A minibinder against ribosomal protein uL18

The surface covered by the binder in this study is a sheet of beta strands, together with its bordering loops and parts of nearby helices. It presents aromatic and aliphatic side chains among polar groups and several arginines. It belongs to the large ribosomal subunit protein uL18 of Pseudomonas aeruginosa, and the binder is a helical protein of 94 residues.

Target sequence: MSVKKETRLRRARKARLKMRELETVRLCVYRSSQHIYAQVIAADGGKVLASASTLDKDLREGATGNIDAAKKVGQLVAERAKAAGVTQVAFDRSGFKYHGRVKALADAAREGGLEF

Starting binder: GPDYENMSAEEIVDLLEEIQAEIEEAGRPNADRLLEAKFAQANYIDRNPDNKALTEAVIDLIQELTSAGIEGDAEAVYDVLRKQRDLFEEEAAQ

Co-folded model of the target and the binder:
């Protein structure tokens, strides 16, 4: 098999995997120094199905930049996603490393019933 | 990619205008872009804590943007983005 054909086939497989990724609902996580945000986004990327963050009035009363706050966000987004009929998601950490607050949010979301 | 953690008020205005133009062209909002807008604004108020009035306005508009995005209402999303742009244009002028 030529190098050009092998390269083309790799690109085709990559495109198929990307299309499969885009076919699923995503739990997207973003964070700042003081806040963490979670959104459940429809497969086409056009609609937010559920959202939670440390900017929510109930969550803003305490410390917002720590592990405990991230757990609360994960719990809340899972509850809201299930209320919207969503249980299976792909986790999108938006380029953040899977540790600290991001991991705490993900673990809490799983405990709350989201599958990923 | 763009440095959403460290955007100036003028850069946030530019981002909001870009997202509005994307909605006009596509005829629908893009949730990833709305999240980026919220992230940039949240980081801005975190870096400017003494401006309490701005902080309160940004928090309210972020929540309004989230609600409009959940409903999938492109006009509501566009209107919130306009309010956010106006707010950061005023901030940039200071």
């Amino acid at each position: 098999m030529s190098v050009k054909k092998e390269t083309r086939l790799r690109r085709a497989r990559k495109a198929r995997l990307k299309m499969r990724e885009l076919e699923t609902v995503r739990l997207c996580v973003y964070r700042s120094s003081q806040h963490i945000y979670a959104q459940v986004i429809a497969a086409d990327g056009g609609k937010v199905l559920a959202s939670a963050s440390t900017l929510d009035k109930d969550l803003r009363e305490g410390a917002t930049g720590n592990i405990d706050a991230a757990k609360k966000v994960g719990q809340l987004v899972a509850e809201r996603a299930k209320a919207a009929g969503v249980t299976q998601v792909a986790f999108d950490r938006s380029g953040f490393k899977y540790h600290g607050r991001v991991k705490a949010l993900a673990d809490a979301a799983r405990e709350g019933g989201l599958e990923f | 990619g763009p440095d959403y953690e460290n955007m100036s008020a003028e850069e946030i205005v530019d981002l909001l205008e870009e997202i509005q133009a994307e909605i006009e062209e596509a005829g629908r909002p893009n949730a990833d872009r709305l999240l980026e807008a919220k992230f940039a604004q949240a980081n801005y108020i975190d870096r400017n804590p003494d401006n309490k009035a701005l902080t309160e306005a940004v928090i309210d508009l972020i929540q309004e943007l989230t609600s409009a995005g959940i409903e999938g209402d492109a006009e509501a999303v566009y209107d919130v983005l306009r309010k956010q742009r106006d707010l950061f244009e005023e901030e940039a002028a200071q």

All structures and binding outcomes described here are computed predictions, not measurements. Each trial makes one or more replacements in the baseline, the best design so far. The first baseline is the starting binder, which cannot be placed reliably on the target.

Trial 1 combines F39W in the binder's second helix with I59W and I62V in its third, and the predicted effect is probably negative. Two bulky indole rings and a shortened aliphatic side chain leave the binding mode unresolved, so no contacts explain the result.

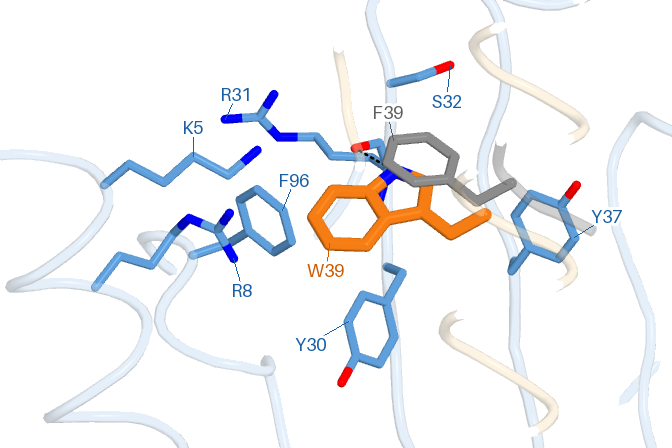
F39W near target Tyr30, Arg31 and Phe96, with the old side chain gray, the new one orange and target residues blue. The close-ups each come from a single predicted structure, whose polar contacts are dashed; the text follows the consensus of the predictions, so the two can differ.

Trial 2, with F39L, Q63H and R82E, ranks about level with the baseline. It removes a ring from helix 2, adds an imidazole to helix 3 and reverses a charge in helix 4, without settling the binder's position.

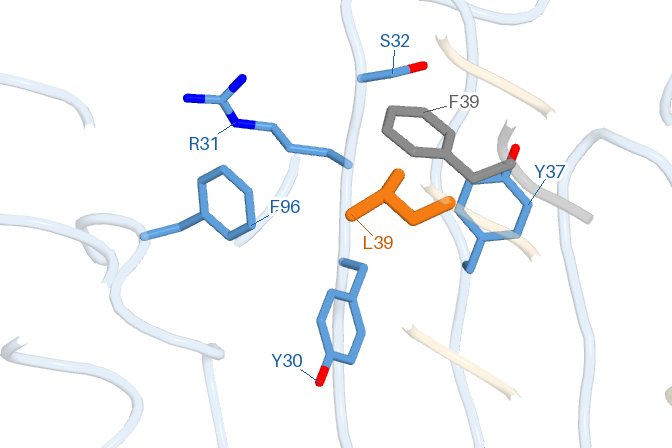
F39L with target Tyr30, Tyr37 and Phe96.

Trial 3 makes I70A, and predicted affinity hardly changes. Trimming this helix 3 side chain to a methyl group has no evident cost in a binder that lacks a defined seat.

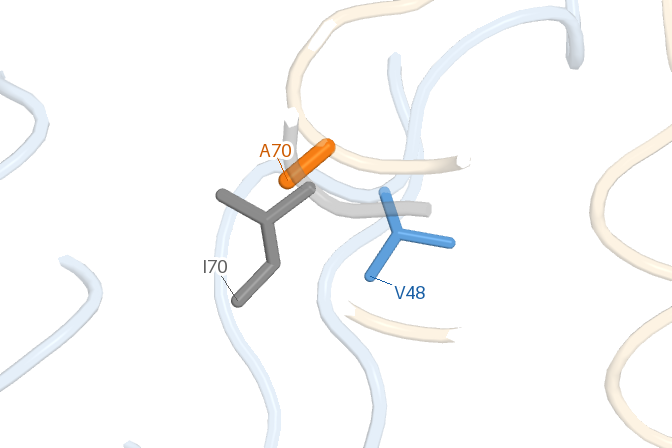
I70A with target Val48.

Trial 4 brings together F39V, A42F and T66S, and comes out behind in the prediction. Aromatic bulk moves one turn along helix 2, while helix 3 loses a methyl group. With no dependable structure, the loss cannot be traced to one replacement.

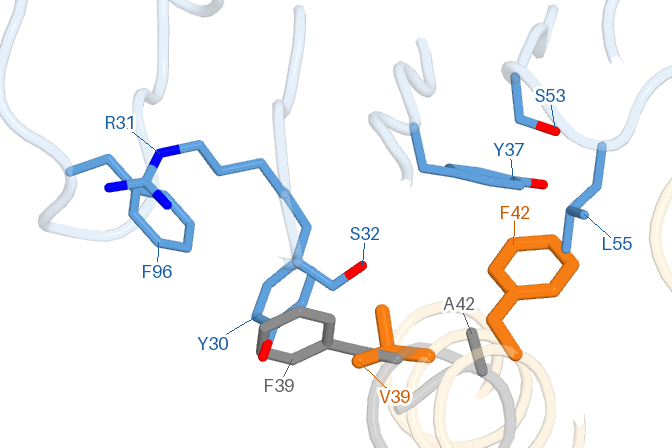
F39V and A42F with target Tyr30, Tyr37 and Leu55.

In trial 5, G69I has an essentially neutral predicted effect. A branched hydrocarbon replaces glycine in helix 3, and the docking remains uncertain.

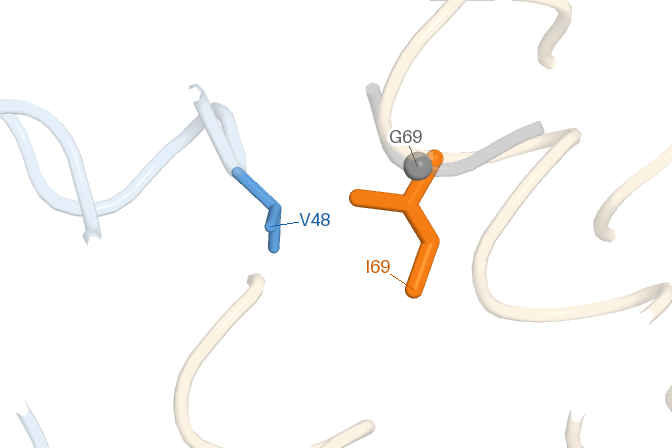
G69I with target Val48.

Trial 6 introduces N30S, L35Y and E36D, and ranks lower. Side chains shorten at loop position 30 and helix 2 position 36, while position 35 gains a phenol. There are no trustworthy contacts to explain the decline.

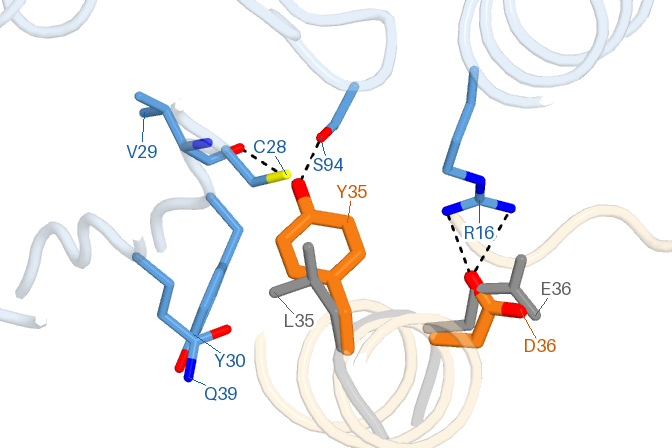
L35Y and E36D with target Arg16, Tyr30 and Gln39, the old binder superimposed on the new pose.

Trial 7, P29S, leaves the ranking much as it is. Serine should loosen the loop before helix 2, but no clear binding mode follows.

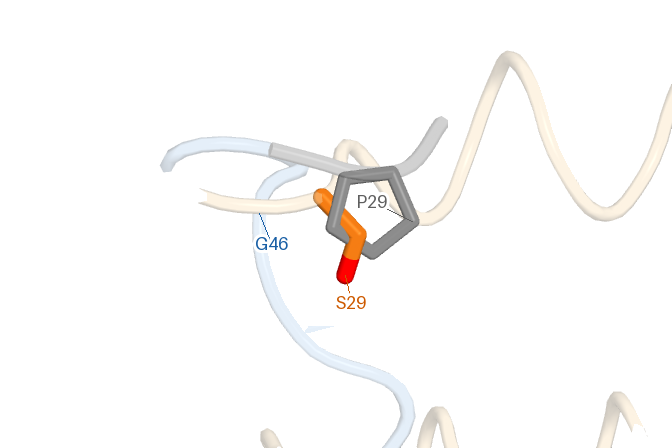
P29S with target Gly46.

Trial 8 makes I70L and comes out roughly even in the prediction. Only the branching of a hydrophobic side chain changes, and the starting binder is still the baseline.

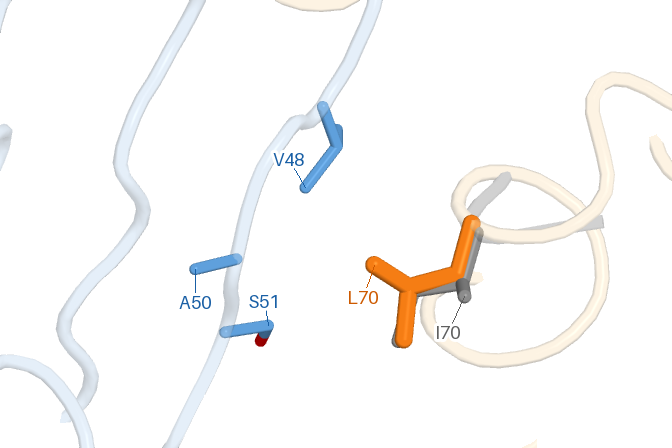
I70L with target Val48, Ala50 and Ser51, the old binder superimposed on the new pose.

In trial 9, A42I is expected to enhance affinity. The binder now takes a defined position, with Ile42 of helix 2 lying against target His35, Tyr37 and Leu55. Isoleucine plausibly fills a hydrophobic space that alanine cannot. Phenylalanine here in trial 4 may have been too large, although its companion replacements cloud the comparison. A42I enters the baseline.

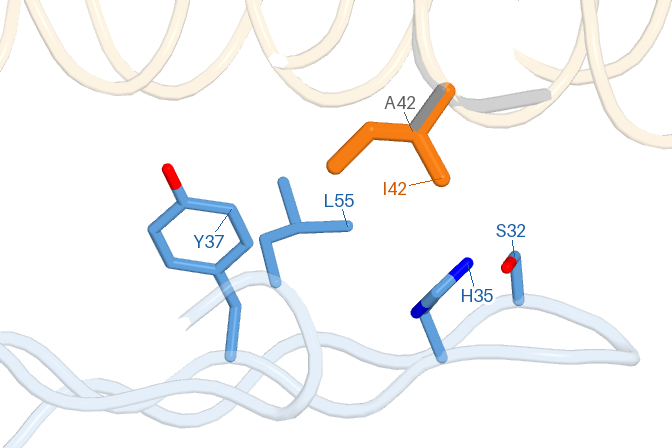
A42I with target His35, Tyr37 and Leu55, the old binder superimposed on the new pose.

Trial 10 combines D32Y, F39K and Q63H, and ranks about the same as this new baseline. Binder Asp32 forms salt bridges with target Arg20 and Arg26; tyrosine instead hydrogen bonds to Arg26 and spreads over neighbours including Cys28 and Ile41. Binder Lys39 keeps phenylalanine's contact with target Tyr30, loses Arg31 and Phe96, and approaches the like charge of Arg16, whose salt bridge to binder Glu36 disappears. Binder His63 trades glutamine's hydrogen bond to target Asp56 for one to the Leu55 backbone. Gains and losses may cancel, and the set is not kept.

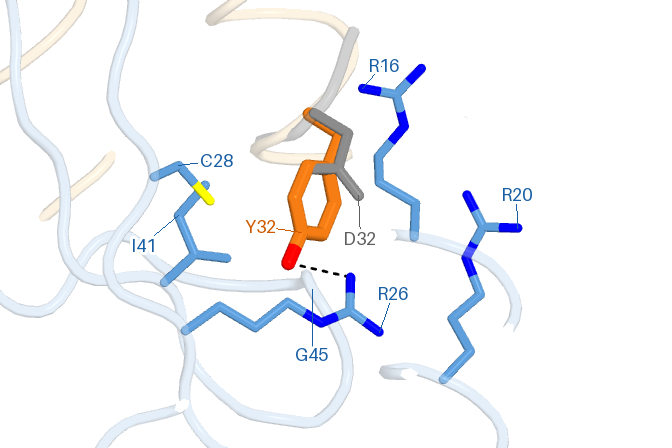
D32Y with target Arg20, Arg26, Cys28 and Ile41.

With L35F, F39K and Q63H in trial 11, the modelled interface improves. In helix 2, Leu35 touches only target Gln39, whereas phenylalanine also reaches Cys28, Tyr30 and Tyr37. Binder Lys39 again rests against target Tyr30, and binder His63 again bonds to the target's Leu55 backbone. Broader coverage of the sheet by a flat ring is a likely explanation, though L35F is not tested alone. The similar tyrosine in trial 6 had different companions and lacked Ile42. All three replacements are carried forward.

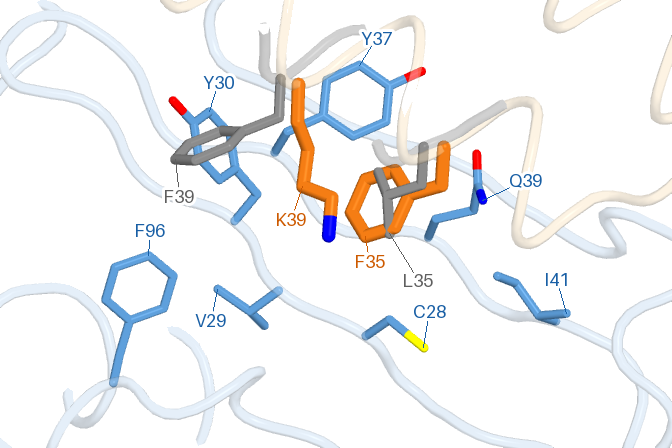
L35F and F39K with target Cys28, Tyr30, Tyr37 and Gln39.

Trial 12, E90A, is expected to leave affinity about unchanged. Neither side chain at this helix 4 position makes a persistent target contact, and the baseline keeps glutamate.

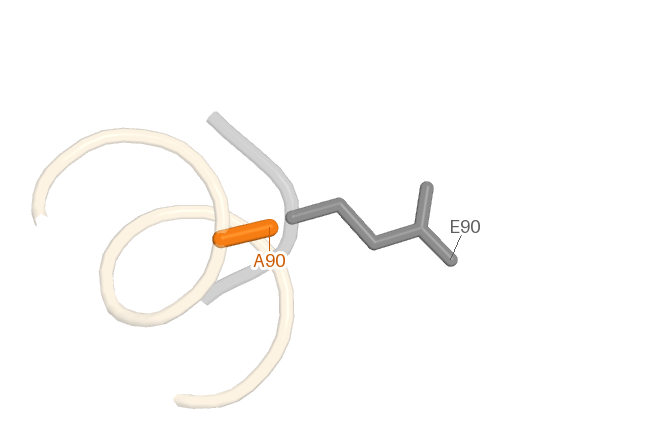
E90A, with no target residue near enough to be drawn.

Trial 13 makes D32W, K38L and D46K, and the predicted effect is strongly negative. All three remove polar contacts from helix 2. In the baseline, Asp32 pairs with target Arg26, Lys38 hydrogen bonds to target Tyr37 and Gln39, and Asp46 bonds to target Ser32 and the backbone of Ser33 and Gln34. The variant no longer docks reliably, and the blame cannot be apportioned.

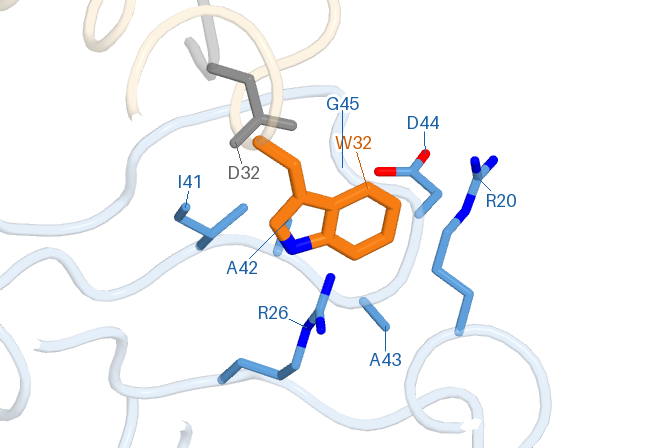
D32W with target Arg20, Arg26 and Ile41.

In trial 14, K38Y alone ranks far lower. Tyrosine touches target Tyr37 and Gln39 but makes neither of lysine's hydrogen bonds. Binder Phe35 also loses target Tyr30 and Tyr37 and meets Ile41 instead. The site appears to suit a slender, flexible donor, with a rigid ring disturbing the neighbouring fit.

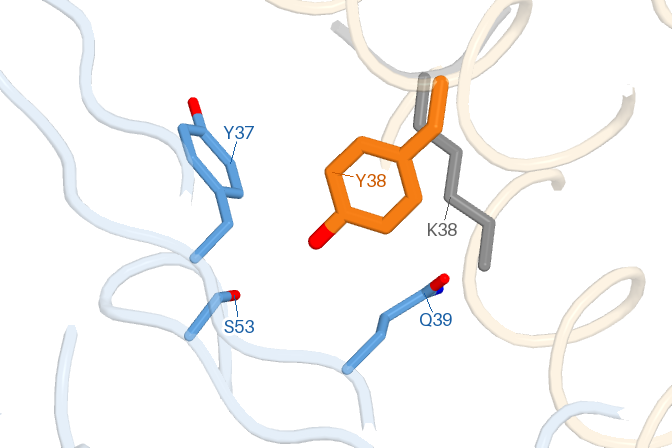
K38Y with target Tyr37, Gln39 and Ser53.

Trial 15 isolates D32Y, which comes out level in the prediction. The salt bridge to target Arg26 and a backbone hydrogen bond to Gly45 give way to a hydrogen bond with Arg26 and ring contacts with Arg26, Ile41 and Gly45. The exchange seems an even one, and the baseline stands.

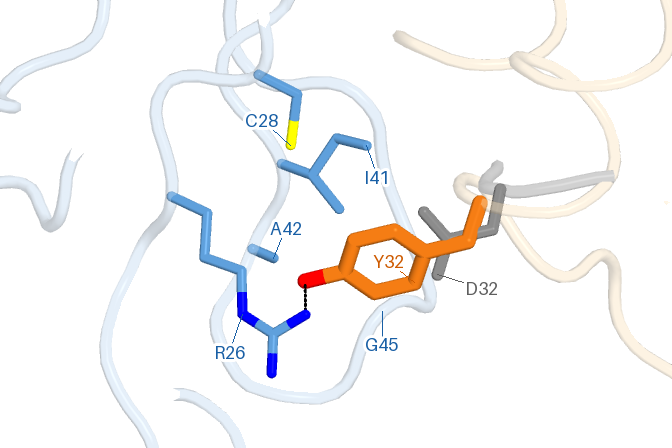
D32Y with target Arg26, Ile41 and Gly45.

With D32N, G69W and I70Y in trial 16, the modelled interface deteriorates sharply, and the binder's placement becomes uncertain. In the baseline, Gly69 grazes target Lys47 and Val48, and Ile70 leans on that valine. Two large rings may crowd this part of helix 3. Asparagine also removes the charge facing target Arg26, although trial 15 suggests that this charge is dispensable.

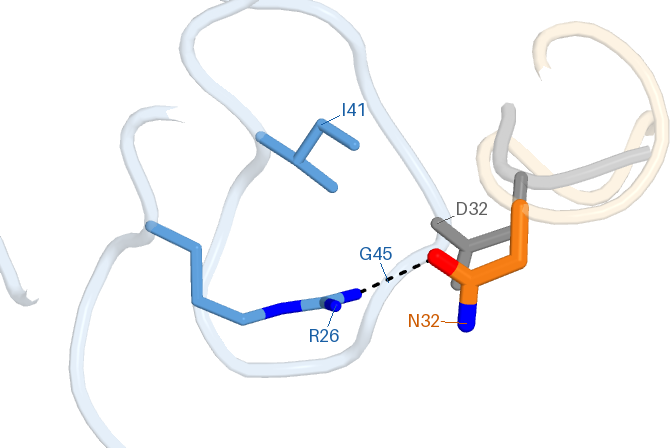
D32N with target Arg26, Ile41 and Gly45.

Trial 17 combines P29V, D32Y and V77A, and comes out far ahead in the prediction. Binder Tyr32 again trades the salt bridge for contact with target Arg26, Ile41 and Gly45. In the binder's loop, Val29 only brushes target Gly45 and Gly46, much as proline brushes Gly46, and position 77 in helix 4 has no lasting target contact before or after. Binder Asn43 gains a hydrogen bond to target Tyr30, but it also does so in the neutral trials 10 and 15. The contacts therefore do not explain so large a gain, which may involve a change in the binder's own shape. All three replacements are kept.

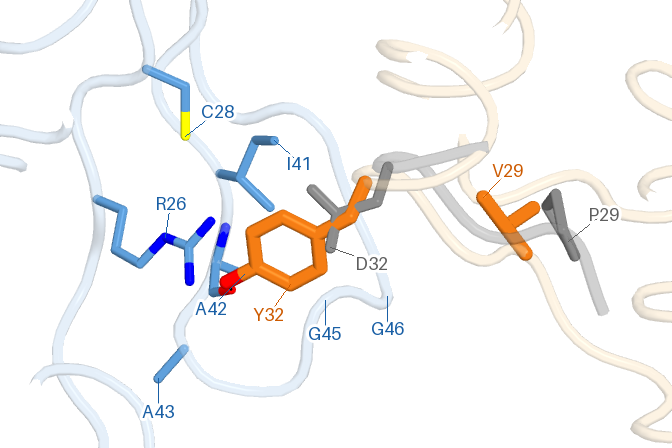
D32Y and P29V with target Arg26, Ile41, Gly45 and Gly46.

The best design overall carries P29V, D32Y, L35F, F39K, A42I, Q63H and V77A. It ranks far higher than the starting binder, and its interface is predicted with confidence.

Final binder: GPDYENMSAEEIVDLLEEIQAEIEEAGRVNAYRLFEAKKAQINYIDRNPDNKALTEAVIDLIHELTSAGIEGDAEAAYDVLRKQRDLFEEEAAQ

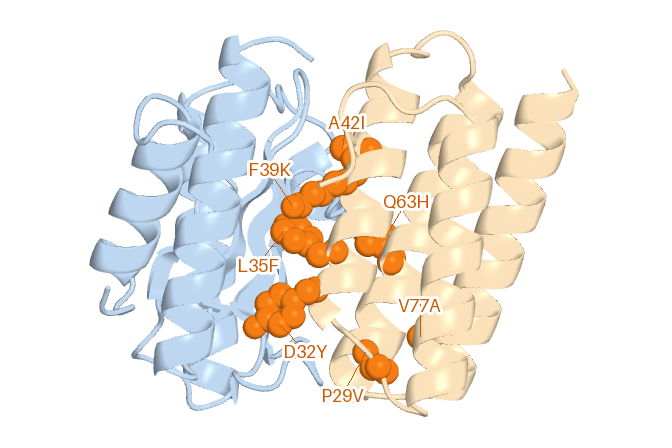
The final complex, with the target pale blue, the binder pale orange and side chains that differ from the start as orange spheres.

The predictions favor a binder that lays two helices around target Tyr37 and Leu55. Helix 2 supplies a branched aliphatic side chain at position 42, the one gain isolated by a single replacement, and a phenyl ring at 35 across the sheet. Its polar contacts come from Lys38 to target Gln39, Asn43 to target Tyr30, and Asp46 to the target loop at Ser32. Position 32 accepts aspartate or tyrosine opposite target Arg26, and the best design pairs tyrosine with Val29 and Ala77. Lys39 is tolerated despite nearby target Arg16, but has no demonstrated benefit of its own. From helix 3, Ile59, Ile62 and His63 gather around target Leu55, and Thr66 hydrogen bonds to target Tyr37.

The predictions disfavor tyrosine in place of the binder's Lys38. On the weaker evidence of combined replacements, they also disfavor exchanging the charged residues at 32, 38 and 46 together for hydrophobic or oppositely charged ones, and placing large rings at 69 and 70, where the binder runs close to target Val48.